# An antibody Fv against a bacterial CsbD-like protein

A tryptophan lies where a helix gives way to a loop in the target, a bacterial CsbD-like domain-containing protein. The site around it combines small and hydrophobic residues with several lysines and an aspartate. All structures and binding effects described here are computed rather than measured, and may be mistaken.

Target sequence: MNQSQIAGKWKEIKGEIRKAWGDLTDDQLEQTKGNMESISGLIQQKFGLTKEQASAKLNSVYSKFDSAAESAKDSLRKSNERDRDNLN

Starting Fv: VH: EVQLVESGGGLVQPGGSLRLSCVASGLTVSSGAMSWVRQAPGKGLEWVSAIRRNPDNKYYSDSVKGRFTISRDSSMNTLYLQMDSLRVEDTAVYFCARDRYSSNSDYGLGPDGLGYWGQGTLVTVSS VL: QSVVTQPPSVSAAPGQKVTISCSGGSFDIEVFGVSWYQQLPGTAPKLLIYDDNKRPSGIPDRFSGSKSGTSATLDITGLQTGDEADYYCGTLGDGARSWVFGGGTKLTVL

Predicted structure:
């Protein structure tokens, strides 16, 4: 995904980022203004990831919203099963 | 060399309490995420609790919420697990574990796994 | 509750290859990846593989990991009798707040 695609889907992408990293607040993510570098920097600092790790993990999230969408939608549906099954 | 040494296990009656300690050397307990993981006899690994670099970020499995409290003492380089209202199903070897390389993170649970483990301390809850 | 599934046991002769699978918790495995742990009899777990396929220093390359979508595997080649152990996969759960382990796989070297 590119910056323009993230901006157009920001509400949904923010939701998936918070599902993956539940300790991120809505305010922290809104302060990135949907900027790809700022999102990556936030994840790197908060979770101790390298730039390369943060890019890879974020790309896994972003892939749910691109032209491989049928596979990503199935993966997203299965990921929502994790929330239903994981009642920590 | 990193070393994690658990202590404080023993035999206790249901409803009783124990405090487990994990003394670290070769790493600083406050610089990254620390976890407790238990293993009941003949069973698999079960994550119990974690405390992150920010000590306000403490998390518990549902099976222990409200009964167990994780904490640490930076001056003693020691992680603790206070276990109250113990039940027979809490019988296990309790391992202290450290998340791999999270020294600068606010939260500390990253994808690199639990890189360092102690040898465990046995807790037996029996009437 | 997220369930991460492993076969309960595998076996093979010395020198052979085994594959241990890890599946379930598909969002977590896909996003966070998988780590693998060896627990020799009577010992603490030891990290073998992190972030799907990376080896910590000191782990020989006959241990390798891979991931395809929501499923992960640990391959052990050139089996040795000292590889007889329980093997666990783990991933992050609950929005990266917890660890979730598979049920474990007992490897027997015949």
């Amino acid at each position: 995904m590119n910056q323009s695609q993230i901006a157009g889907k920001w509400k949904e992408i923010k939701g998936e980022i918070r599902k993956a990293w539940g300790d991120l607040t809505d305010d922290q993510l809104e302060q990135t203004k949907g900027n790809m570098e700022s999102i990556s920097g936030l994840i790197q600092q908060k979770f101790g990831l390298t730039k390369e790790q943060a890019s890879a993990k974020l790309n896994s999230v972003y892939s749910k919203f691109d032209s491989a969408a049928e596979s990503a939608k199935d993966s997203l549906r299965k990921s929502n099963e994790r929330d239903r099954d994981n009642l920590n | 060399e990193v070393q994690l040494v658990e202590s404080g296990g023993g035999l206790v009656q249901p409803g009783g309490s124990l405090r487990l300690s994990c003394v670290a050397s070769g790493l600083t307990v406050s610089s990254g995420a620390m976890s407790w993981v238990r293993q009941a006899p003949g069973k698999g690994l079960e994550w119990v609790s974690a405390i992150r670099r920010n000590p306000d970020n403490k998390y518990y499995s549902d099976s222990v919420k409200g009964r167990f409290t994780i904490s640490r003492d930076s001056s003693m380089n020691t992680l603790y697990l206070q276990m109250d209202s113990l039940r027979v199903e809490d019988t296990a070897v309790y391992f202290c574990a450290r998340d791999r390389y999270s020294s600068n993170s606010d939260y500390g649970l990253g994808p690199d796994g639990l890189g360092y483990w102690g040898q465990g301390t046995l807790v037996t809850v029996s009437s | 509750q997220s369930v991460v599934t492993q076969p309960p046991s595998v076996s093979a002769a010395p020198g052979q290859k085994v594959t241990i699978s890890c599946s379930g918790g598909s969002f977590d495995i896909e996003v966070f990846g998988v780590s693998w742990y060896q627990q020799l009899p009577g010992t603490a777990p030891k990290l073998l593989i992190y972030d799907d396929n990376k080896r910590p220093s000191g782990i020989p390359d006959r241990f390798s990991g891979s991931k395809s979508g929501t499923s992960a595997t640990l391959d052990i080649t050139g089996l040795q009798t000292g590889d007889e152990a329980d093997y666990y996969c783990g991933t992050l759960g609950d929005g990266a707040r917890s660890w979730v382990f598979g049920g474990g796989t007992k490897l027997t070297v015949l």

Numbering runs sequentially along each chain. Initially, the binder's heavy chain meets target D23 and the K46–Q53 stretch, while its light chain covers K19–D23 and the helix bearing K57, V61 and K64. Each trial is compared with the baseline, the best design so far.

## Trial 1: heavy-chain Y59H/D106Y/P111V

Heavy-chain Y59H/D106Y/P111V is expected to lower affinity for the target. In the baseline, Y59 hydrogen-bonds to target D23, D106 grazes Q45 and K46, and P111 rests against L49 and K57. The variant cannot be placed reliably, and no single substitution can be blamed.

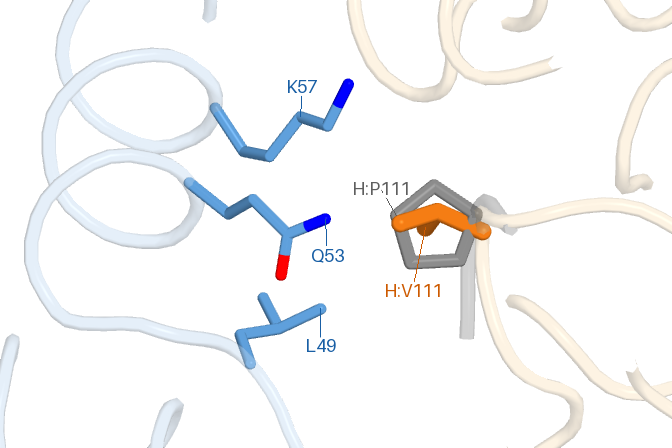
Heavy-chain P111V near target L49, Q53 and K57, with the old side chain gray, the new one orange and target residues blue. Each close-up shows one of several predicted models, with close polar atoms joined by dashes; the text goes by what most predictions agree on, which may be fewer bonds.

## Trial 2: heavy-chain D112T

Compared with the baseline, heavy-chain D112T produces looser predicted binding. The CDR-H3 aspartate hydrogen-bonds to target Q53, whereas the threonine variant has no dependable binding geometry. A neutral, branched side chain may be a poor substitute for the carboxylate.

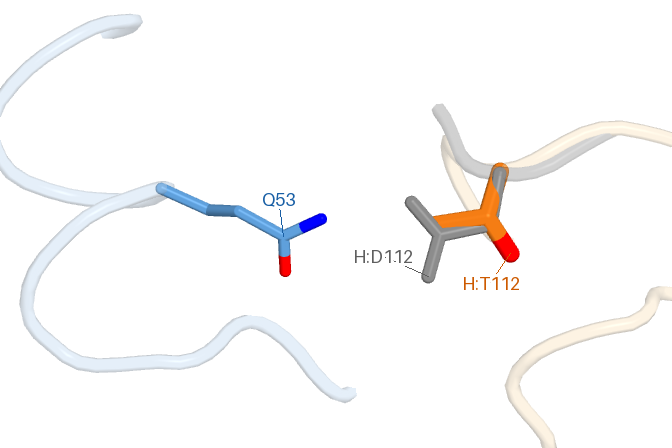
Heavy-chain D112T, overlaid on the baseline pose, beside target Q53.

## Trial 3: heavy-chain R52H

With heavy-chain R52H, predicted affinity decreases. R52, in CDR-H2, forms a salt bridge with target D23. Histidine is shorter and mostly uncharged, which may explain why the modelled complex becomes uncertain.

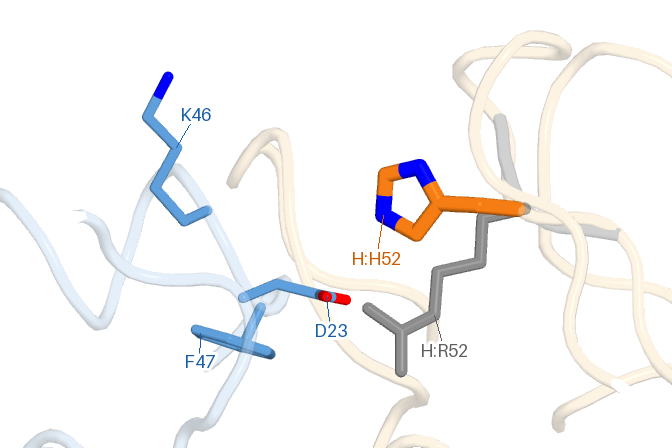
Heavy-chain R52H, overlaid on the baseline pose, with target D23, K46 and F47.

## Trial 4: heavy-chain S105H and light-chain F32I/G33Q

What heavy-chain S105H with light-chain F32I/G33Q produces is weaker predicted binding. Beforehand, S105 lies against target F47, and F32 covers A20 and W21 while making a backbone hydrogen bond to K57. G33 has no stable contact. No credible complex emerges; crowding at 105 or 33 is possible, but the effects cannot be separated.

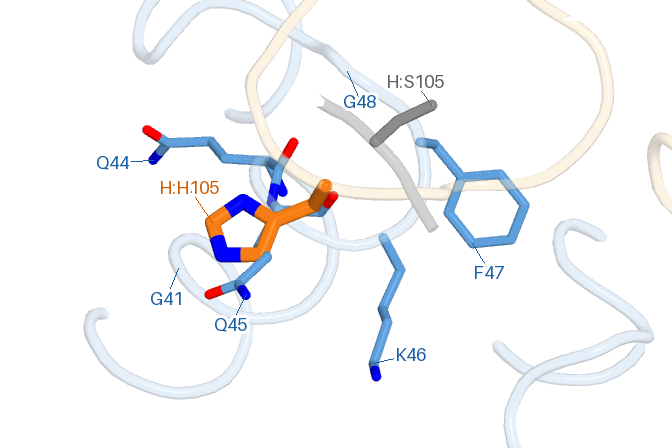
Heavy-chain S105H, overlaid on the baseline pose, near target Q45, K46, F47 and G48.

## Trial 5: heavy-chain D106K

Predicted affinity after heavy-chain D106K stands below that of the baseline. The aspartate only brushes target Q45 and K46, yet replacing it leaves the binder's placement unresolved. A positive charge is plausibly unwelcome so near a target lysine.

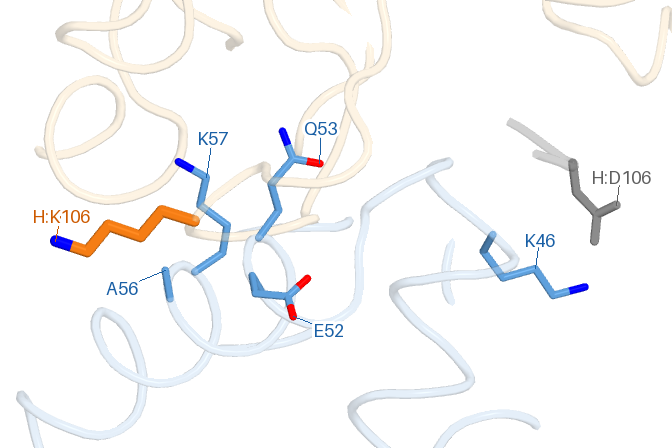
Heavy-chain D106K, overlaid on the baseline pose, with target K46, Q53 and K57.

## Trial 6: heavy-chain Y59L

Heavy-chain Y59L is expected to raise affinity. The tyrosine's hydrogen bond to target D23 disappears, and leucine makes no lasting contact. The binder shifts, however, so that light-chain D51 hydrogen-bonds to target Q53 and light-chain R97 lies against D23. The tyrosine's bond appears dispensable, and the benefit may come from the repositioning. This variant becomes the baseline.

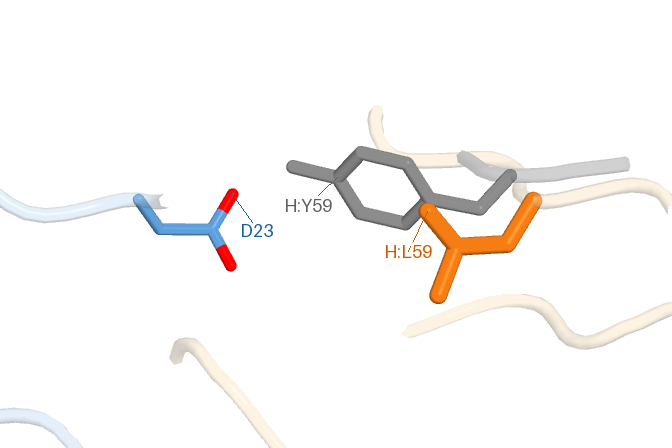
Heavy-chain Y59L beside target D23.

## Trial 7: heavy-chain Y107H

Relative to the baseline, heavy-chain Y107H produces much looser predicted binding. Y107, in CDR-H3, nestles among target D23, K46 and F47 and forms a backbone-to-backbone hydrogen bond with K46. With histidine, no trustworthy arrangement is found. Its smaller, more polar ring probably fills this space poorly.

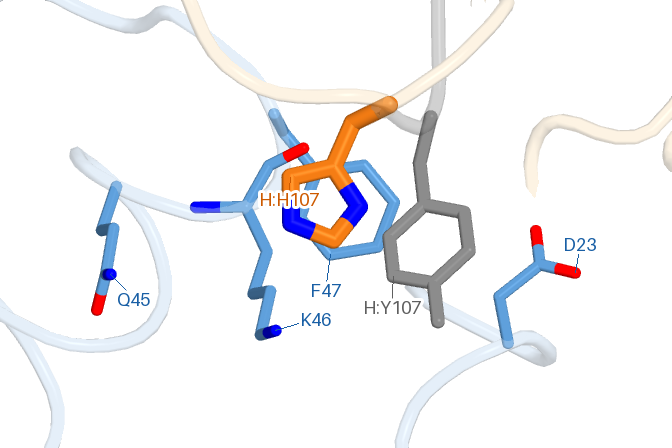
Heavy-chain Y107H, overlaid on the baseline pose, among target D23, K46 and F47.

## Trial 8: light-chain F32L

With light-chain F32L, predicted affinity increases greatly. Leucine touches target A20 and W21 just as phenylalanine does, so the visible gains lie elsewhere in the light chain. F27 reaches target E16, E30 regains a salt bridge with K64, and A96 recovers its backbone hydrogen bond with A20. A smaller hydrophobic side chain may let CDR-L1 and CDR-L3 settle more closely. The substitution is carried forward.

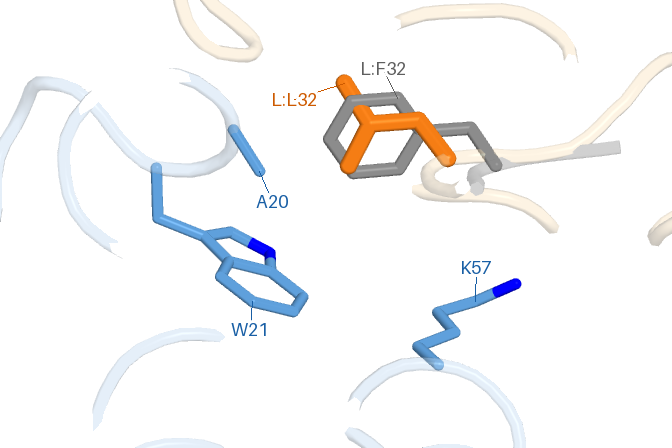
Light-chain F32L with target A20, W21 and K57.

## Trial 9: heavy-chain Y101R/N104D/P111S

Heavy-chain Y101R/N104D/P111S yields tighter predicted binding. Arginine gives up the tyrosine's packing against target G48, keeps the hydrogen bond to its backbone and adds one to Q53. Position 104 remains peripheral, near target Q45, while serine at 111 trades proline's packing against L49 and K57 for glancing contacts.

Elsewhere, heavy-chain D106 gains a salt bridge with target K46, light-chain V31 meets W21, and the light-chain L32 backbone bonds to K57. Light-chain D51 loses its bond to Q53. The substitutions enter the baseline together, with their individual contributions unknown.

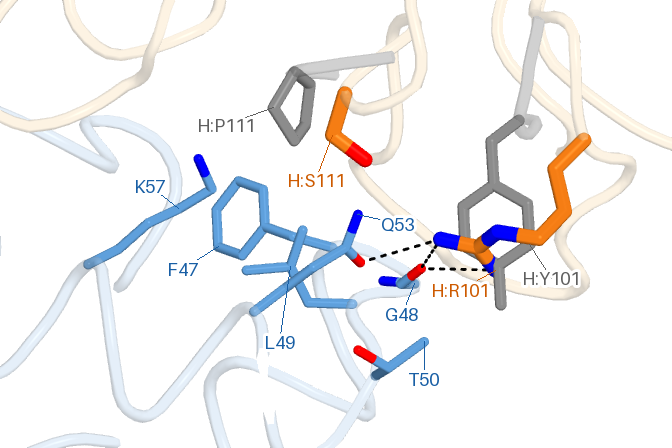
Heavy-chain Y101R/P111S near target G48, L49, Q53 and K57.

## Trial 10: light-chain G95S

Predicted affinity after light-chain G95S stands far below that of the baseline. G95, in CDR-L3, hydrogen-bonds backbone to backbone with target G22, and the serine variant finds no convincing fit. This close approach may leave no room for a side chain, or may require a conformation that favors glycine.

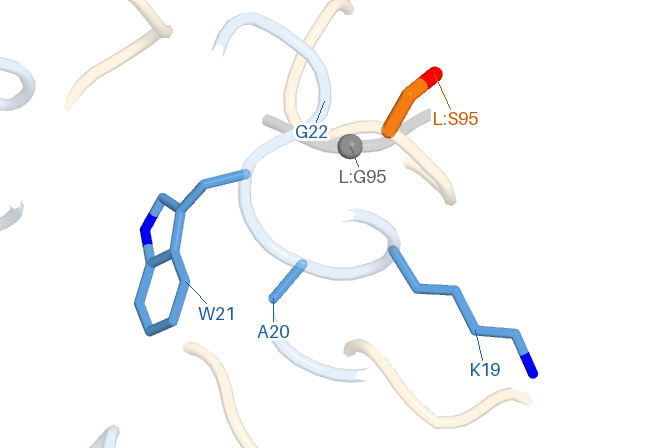
Light-chain G95S, overlaid on the baseline pose, beside target A20, W21 and G22.

## Trial 11: light-chain G33Y

Light-chain G33Y is expected to lower affinity sharply. The glycine makes only fleeting contact with target K57, and with tyrosine the complex is poorly defined. The lost contact explains little, but a bulky ring could crowd the interface or distort CDR-L1.

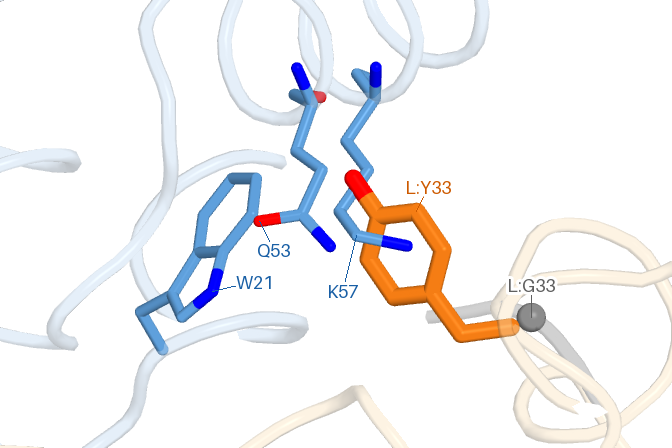
Light-chain G33Y, overlaid on the baseline pose, near target W21, Q53 and K57.

## Trial 12: light-chain R97I

Against the baseline, light-chain R97I produces far looser predicted binding. The arginine lies along target G22 and D23, whereas the isoleucine variant cannot be positioned with confidence. A long, positive side chain probably suits this acidic loop better than a branched hydrocarbon, even without a persistent salt bridge.

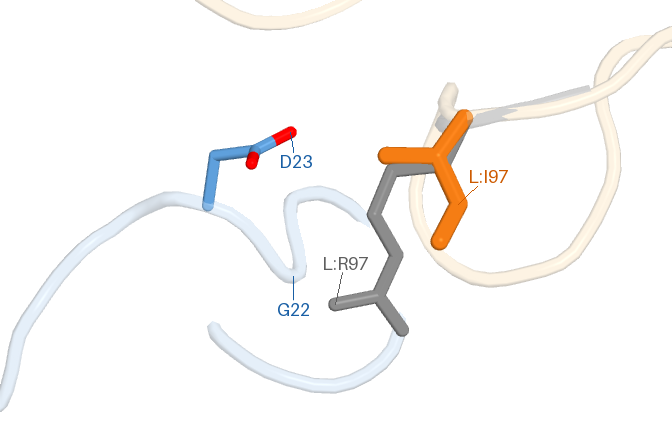
Light-chain R97I, overlaid on the baseline pose, with target G22 and D23.

## Trial 13: heavy-chain D104N and light-chain L32F/D51E

With heavy-chain D104N and light-chain L32F/D51E, predicted affinity decreases. N104 drifts from target Q45, and F32 keeps A20 but loses W21 and the backbone bond to K57. E51 preserves the salt bridge with K57 and adds packing and a hydrogen bond with Q53.

Heavy-chain S105 gains a bond to the target G48 backbone, but heavy-chain D106 loses its K46 salt bridge and light-chain V31 leaves W21. The result agrees with the earlier preference for leucine at 32, although it does not isolate that position.

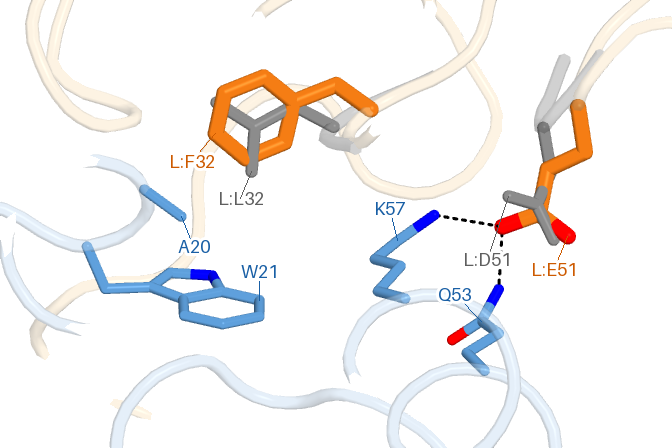
Light-chain L32F/D51E with target A20, W21, Q53 and K57.

## Trial 14: heavy-chain Y107F

What heavy-chain Y107F produces is essentially unaltered predicted binding. Phenylalanine reproduces the packing against target D23, K46 and F47 and the backbone bond with K46. Taken with Y107H, this suggests that the six-membered ring matters and the hydroxyl does not. The baseline retains tyrosine.

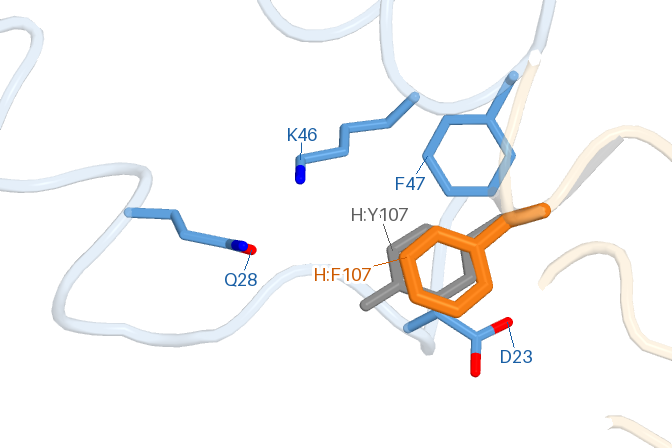
Heavy-chain Y107F among target D23, K46 and F47.

## Trial 15: light-chain L32R

Predicted affinity after light-chain L32R stands below that of the baseline. Arginine still touches target A20 and adds hydrogen bonds to the K19 and A20 backbone, but leucine's contact with W21 and backbone bond to K57 are lost. The new polar contacts apparently do not replace a compact hydrophobic fit.

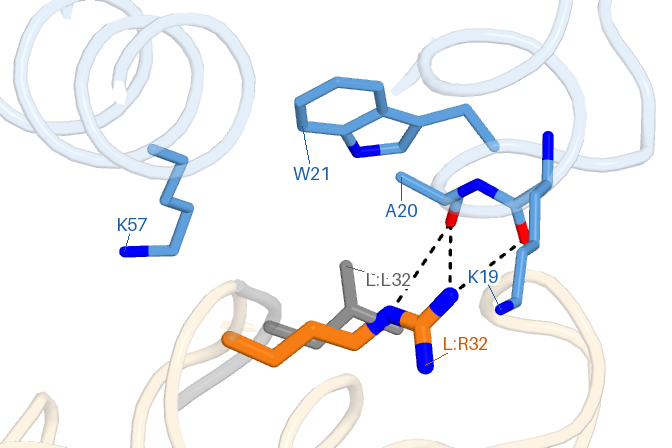
Light-chain L32R with target K19, A20, W21 and K57.

## The final design

The best design comes from trial 9 and carries heavy-chain Y59L/Y101R/N104D/P111S and light-chain F32L. Its interface is modelled with confidence, and its predicted binding is far stronger than at the start.

Final Fv: VH: EVQLVESGGGLVQPGGSLRLSCVASGLTVSSGAMSWVRQAPGKGLEWVSAIRRNPDNKLYSDSVKGRFTISRDSSMNTLYLQMDSLRVEDTAVYFCARDRRSSDSDYGLGSDGLGYWGQGTLVTVSS VL: QSVVTQPPSVSAAPGQKVTISCSGGSFDIEVLGVSWYQQLPGTAPKLLIYDDNKRPSGIPDRFSGSKSGTSATLDITGLQTGDEADYYCGTLGDGARSWVFGGGTKLTVL

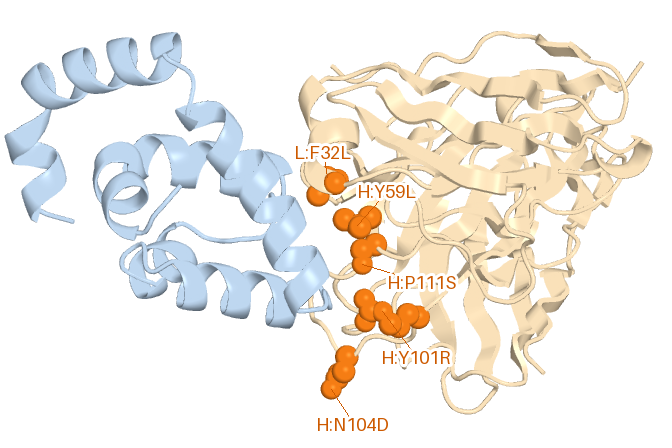
The final complex, with the target pale blue, the binder pale orange and side chains that differ from the start as orange spheres.

## What the target wants from a binder

The predictions favor compact hydrophobic packing on target A20 and W21, best supplied by leucine at light-chain 32 among the residues tried. Light-chain F27 and V31 extend this surface along the target helices. Target K46 and F47 suit tyrosine or phenylalanine at heavy-chain 107. Light-chain G95 and A96 pair with the target backbone, and glycine is favored at both 95 and 33.

Complementary charge surrounds these contacts: heavy-chain R52 and light-chain R97 face target D23, heavy-chain D106 faces K46, and light-chain D51 faces K57. Heavy-chain R101 and D112 hydrogen-bond to target Q53, although R101 is never tested alone.

The predictions argue against histidine at heavy-chain 52 or 107, lysine at 106 and threonine at 112. In the light chain, they disfavor enlarging either glycine, phenylalanine or arginine at 32, and isoleucine at 97. Extra hydrogen bonds are no guarantee of higher predicted affinity, particularly when packing against target W21 is lost.